Shaping a minibinder for a Streptomycetaceae NAD(P)H-binding protein

The target is an NAD(P)H-binding protein from Streptomycetaceae, or possibly one domain of it. Its site consists mostly of loops. The structures here, like every gain, loss and tie, are computational estimates rather than measurements.

Target sequence: MRLLELTPLLRGPQPGGAIIDTRPWNSADAVRSAAAERGHRLTRLEPGPAAAGPVTDALAGADGVVIAPQSTPQPDTATAGRDLAAALLPLIQAAAPTAHIVLVSHFLVGHGRNHPNGKPGTWALRDFEHALRAGASGWTILRPTWLSQDPPGSYAVRLSQDPLADGLVTSSDIAAVVLTALESPHTARGLTAAIHNVPVTQPVADTGGFFAGLLPDAEFAGAR

Starting binder, the first lead: SYLEERRSRIGILAVTDEQAEEIEERLDDIPEILDEIEGEEPEFTRKTREEILEEAEEKFESGKKVSKSEDYKAVVVKVNGKNFLIVVA

The binder's loop from Glu41 to Thr45 lies along the target's Trp146 to Asp150. Below, swapped residues always belong to the binder, and the partners they touch to the target.

Does swapping glutamate 38, glutamate 43 and valine 87 to phenylalanine gain or lose affinity?

Prediction: It loses a great deal, and no reliable pose emerges. Glu43 gives up a side chain that hydrogen bonds to Gln149, while rings may crowd Pro73 near position 38 or Pro116 near 87.

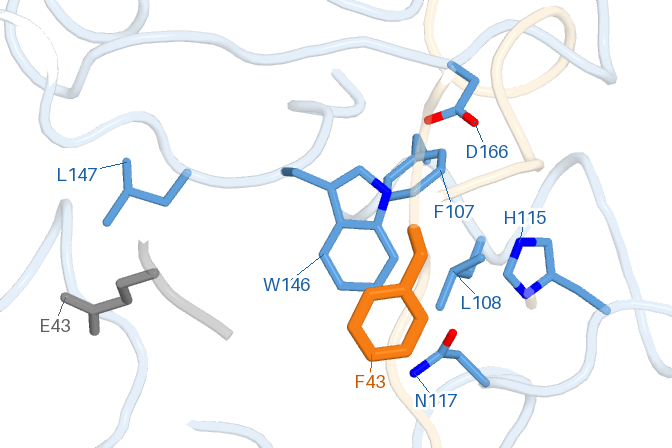
Glutamate 43 to phenylalanine on the starting pose, near target Trp146 and Leu147, with the old side chain gray, the new orange and target residues blue. Dashes in these pictures mark polar contacts in a single prediction; the text follows the consensus of the predictions, so the two can differ.

Would isoleucine 10 to valine, glycine 11 to aspartate and arginine 46 to lysine be preferred over the current lead?

Prediction: No, the lead binds far better, and the variant cannot be placed confidently. Lysine keeps the charge but may not match Arg46's fit against Tyr155, Leu168 and Pro199. Aspartate also adds charge beside Pro116.

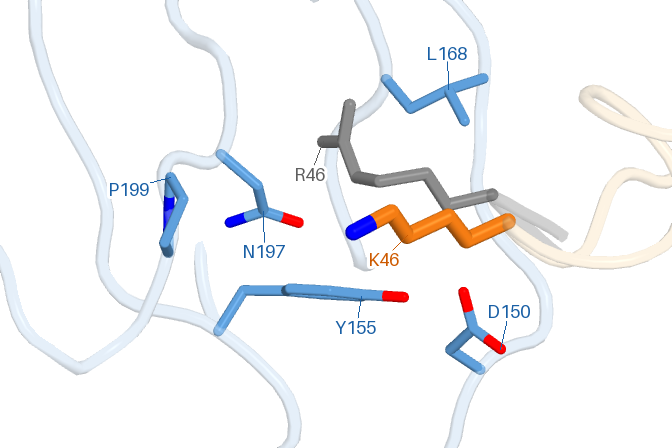
Arginine 46 to lysine, with target Tyr155, Leu168 and Pro199.

If we swap arginine 9 to glutamine, glycine 11 to histidine, glutamate 41 to aspartate and valine 87 to alanine, do we lose affinity?

Prediction: Yes, it falls sharply, leaving the pose uncertain. The shorter aspartate may miss Glu41's hydrogen bond to His106, and alanine offers Pro116 less surface.

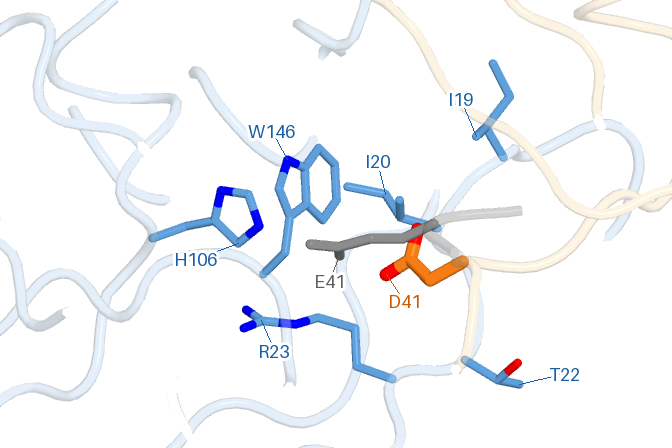
Glutamate 41 to aspartate, with target His106 and Trp146.

With arginine 7 to histidine, arginine 9 to asparagine and glutamate 38 to arginine, does the binder hold less well?

Prediction: No, about as well. Asn9 hydrogen bonds to His111 and rests against His115, His7 loses a faint contact with Asp166, and Arg38 only grazes the target. These positions seem tolerant. The starting design remains the lead.

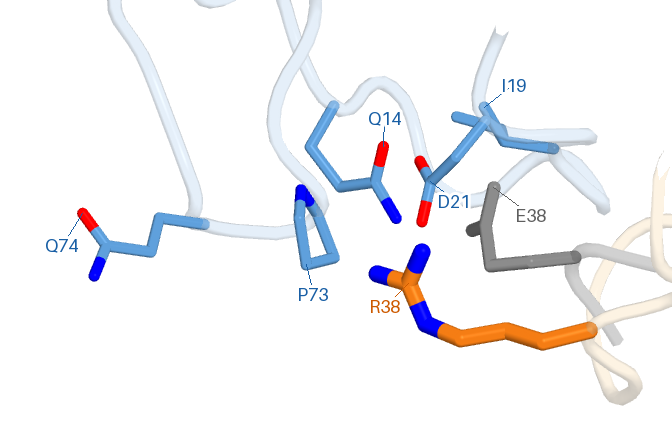
Glutamate 38 to arginine, with target Asp21 and Pro73.

Are isoleucine 12 to lysine and arginine 46 to glutamine likely to strengthen binding?

Prediction: No, they probably weaken it greatly, with no dependable pose. Ile12 bonds to Asn117 through its backbone, which a charged replacement might unsettle. Glutamine lacks Arg46's reach.

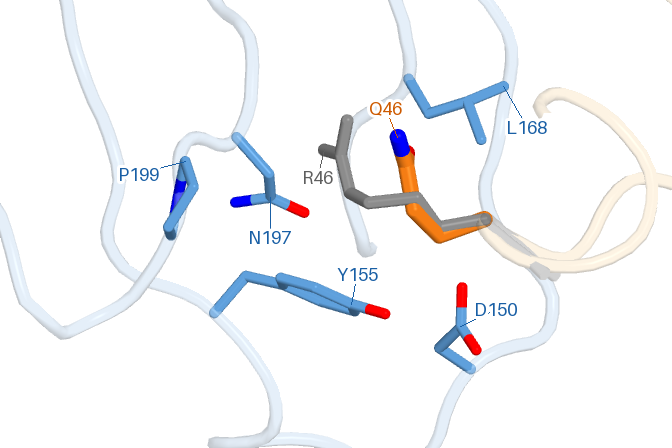
Arginine 46 to glutamine, with target Asp150, Tyr155 and Pro199.

Is affinity gained or lost with glutamate 41 to valine and arginine 46 to serine?

Prediction: It is lost. Val41 meets Ile20, Asp21 and Thr22 and still touches Trp146, but forfeits the His106 hydrogen bond. Ser46 adds a hydrogen bond to Asp150 and keeps Tyr155, yet loses Leu168 and Pro199. The new contacts apparently fail to compensate.

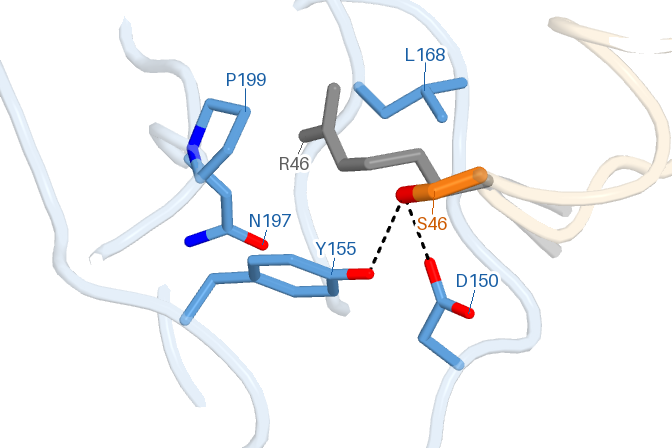
Arginine 46 to serine, with target Asp150, Tyr155 and Leu168.

Would arginine 9 to glutamate, leucine 13 to phenylalanine, proline 42 to arginine and arginine 46 to lysine be preferred?

Prediction: No, the lead binds much better, and the variant's placement is unresolved. Replacing Pro42 removes a rigid ring from against Trp146, and Arg46 is again missing. Either could be responsible.

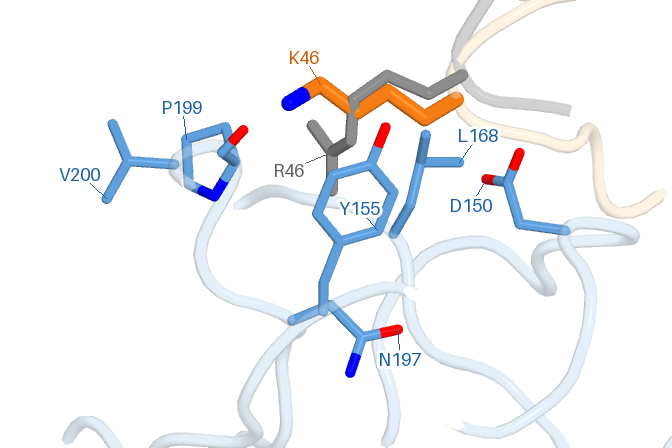
Arginine 46 to lysine on the starting pose, with target Tyr155, Asn197 and Pro199.

Do we lose affinity with arginine 7 to lysine, threonine 16 to proline, proline 42 to tyrosine and phenylalanine 44 to isoleucine?

Prediction: Yes, heavily, and no trustworthy pose appears. Pro42 and Phe44 both lie against Trp146, so changing them together may disrupt that surface. Thr16 has no steady contact, but proline could strain the binder's fold.

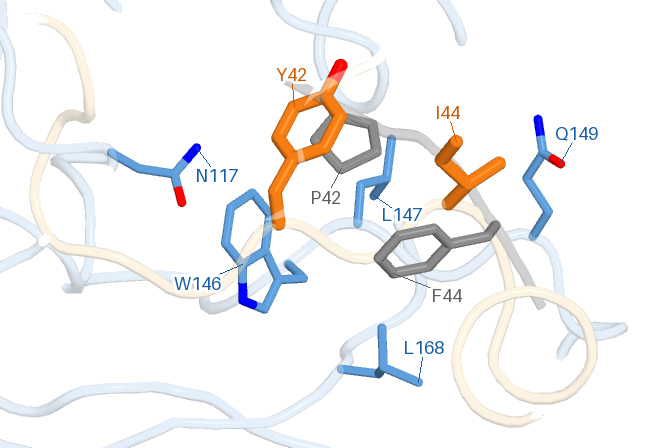
Phenylalanine 44 to isoleucine and proline 42 to tyrosine on the starting pose, with target Trp146 and Gln149.

Does the variant with leucine 13 to phenylalanine, glutamate 38 to aspartate and phenylalanine 44 to isoleucine bind less well?

Prediction: No, it binds better and becomes the current lead. Phe13 presses against Pro116 and Asn117, which leucine hardly reached, while Asp38 makes no steady contact. Ile44 loses Trp146 and Leu168 but retains its backbone bond with Gln149, suggesting the ring is dispensable. As the pose shifts, binder Gly39 bonds to Asn117 in place of Ile12, and Glu41 hydrogen bonds to Trp146.

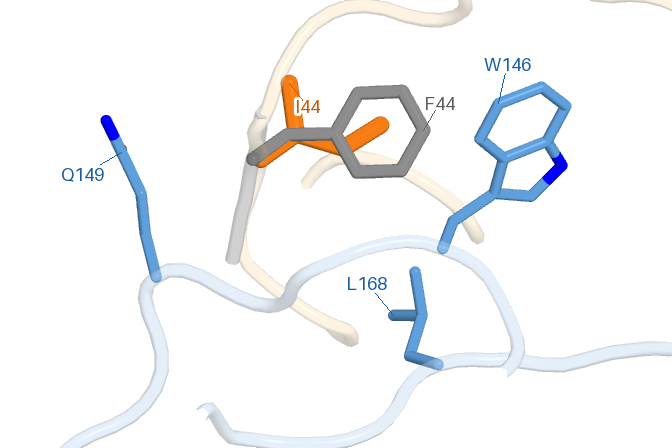
Phenylalanine 44 to isoleucine, with target Trp146, Gln149 and Leu168.

Are glycine 11 to serine, isoleucine 12 to leucine and phenylalanine 13 to tyrosine likely to strengthen binding?

Prediction: No, they probably weaken it severely, and the pose becomes doubtful. All are modest changes on the strand facing Pro116 and Asn117, which may leave little room for a side chain at 11 or a hydroxyl at 13.

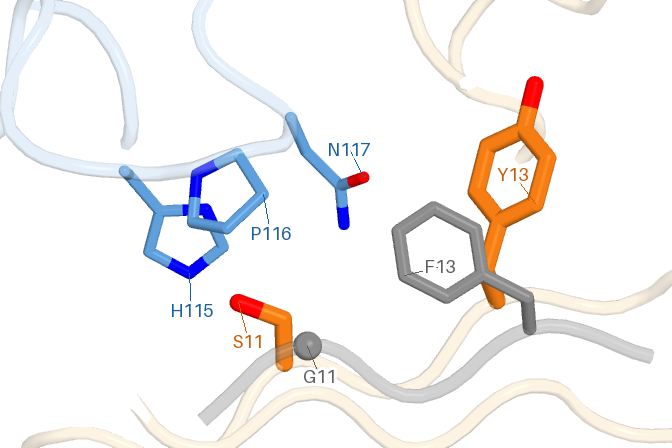
Phenylalanine 13 to tyrosine and glycine 11 to serine, with target His115, Pro116 and Asn117.

Is affinity gained or lost with isoleucine 12 to phenylalanine, glycine 39 to leucine, glutamate 43 to isoleucine and alanine 89 to proline?

Prediction: It is gained, making this the current lead. In a shifted pose, Phe12 meets Trp146 and recovers the backbone bond to Asn117, which Leu39 gives up. Ile43 adds Pro24 to its contacts with Leu147 and Gln149, and Pro89 stays against Pro116. Binder Glu41 bonds to His106 again, and Ile10's backbone to His115. Extra nonpolar contact plausibly helps, though no swap is isolated.

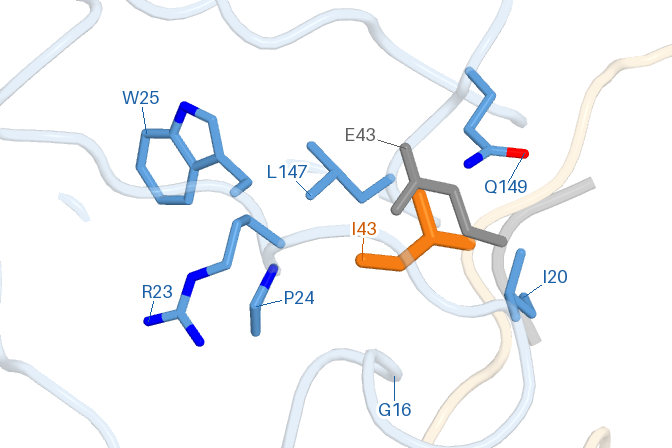
Glutamate 43 to isoleucine, with target Pro24, Leu147 and Gln149.

Would phenylalanine 13 to tyrosine, arginine 49 to lysine and valine 87 to glycine be preferred?

Prediction: No, the current lead binds far better. Tyr13 only brushes Pro116, Gly87 leaves it, and Lys49 loses both Leu168 and the Asp166 salt bridge. The pose moves, also separating binder Arg46 from Tyr155. Several supports seem to give way together.

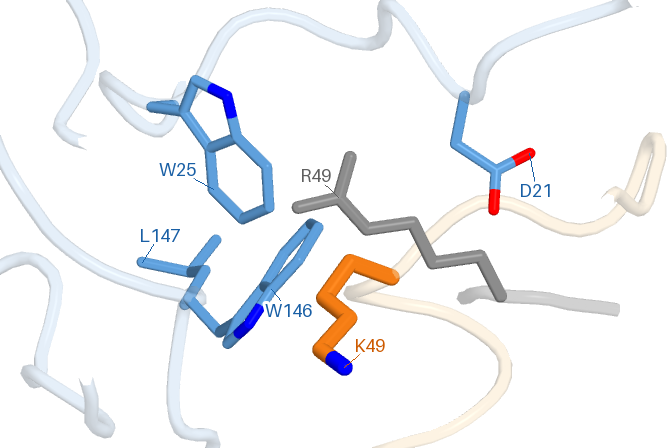
Arginine 49 to lysine, with the old binder laid onto the new pose, near target Trp146 and Leu147.

If we swap arginine 9 to glutamate and arginine 49 to glutamine, do we lose affinity?

Prediction: No, we gain it, and this becomes the current lead. Gln49 keeps Leu168 but drops the Asp166 salt bridge, which binder Arg7 takes over. Binder Ser8 gains a backbone bond to His115, while Phe13 slips off Pro116. Glu9 touches as lightly as arginine did, so any benefit from it may be indirect.

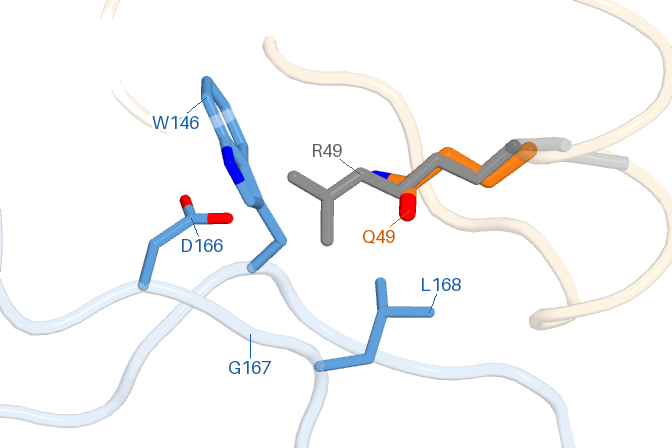
Arginine 49 to glutamine, with target Asp166 and Leu168.

With arginine 7 to isoleucine, leucine 34 to alanine and glutamine 49 to methionine, does the binder hold less well?

Prediction: No, about as well, and the lead stands. Met49 still lies against Leu168, but the Asp166 salt bridge and Leu34's backbone bond to Lys119 disappear. The contacts leave the tie unexplained, though neither bond appears essential.

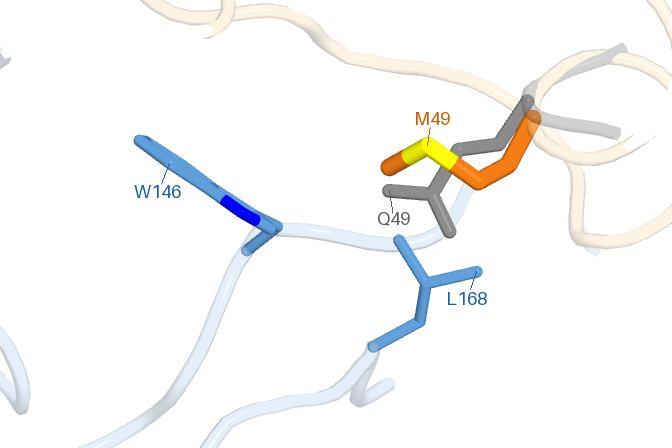
Glutamine 49 to methionine, with target Trp146 and Leu168.

Are phenylalanine 12 to asparagine and aspartate 38 to tryptophan likely to strengthen binding?

Prediction: No, they probably weaken it drastically, with no credible pose. Asparagine removes the ring that meets Trp146, and tryptophan may be too bulky where Asp38 now sits against Pro73.

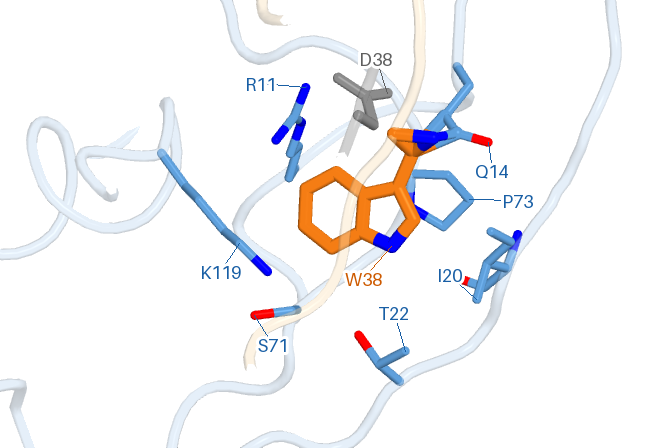
Aspartate 38 to tryptophan, with target Pro73 and Lys119.

The best design comes from the step introducing Glu9 and Gln49. It has a confidently modelled interface and is predicted to bind far better than the start.

Final sequence: SYLEERRSEIGFFAVTDEQAEEIEERLDDIPEILDEIDLEEPIITRKTQEEILEEAEEKFESGKKVSKSEDYKAVVVKVNGKNFLIVVP

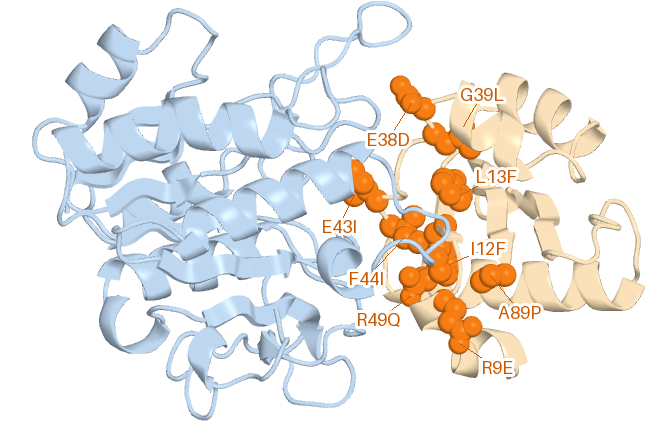
The final complex, with the target pale blue, the binder pale orange and changed side chains as orange spheres.

What does this target want from a binder?

The predictions favor a long arginine at binder position 46, reaching target Tyr155, Leu168 and Pro199. Around target Trp146, they favor Phe12, a rigid Pro42 and a Glu41 long enough to bond to His106. Isoleucine suits 43, against Leu147, and 44, whose backbone pairs with Gln149. Near target His115 to Asn117, they favor backbone hydrogen bonds, a tiny Gly11 and nonpolar Phe13, Val87 and Pro89. Position 49 accepts uncharged glutamine or methionine against Leu168, and a salt bridge to Asp166 looks optional.

They disfavor replacing Gly11, Glu41, Pro42, Arg46 or Val87, and introducing polar residues at 12, tyrosine at 13 or aromatic rings at 38. Because the swaps all come in groups, each of these preferences remains an inference.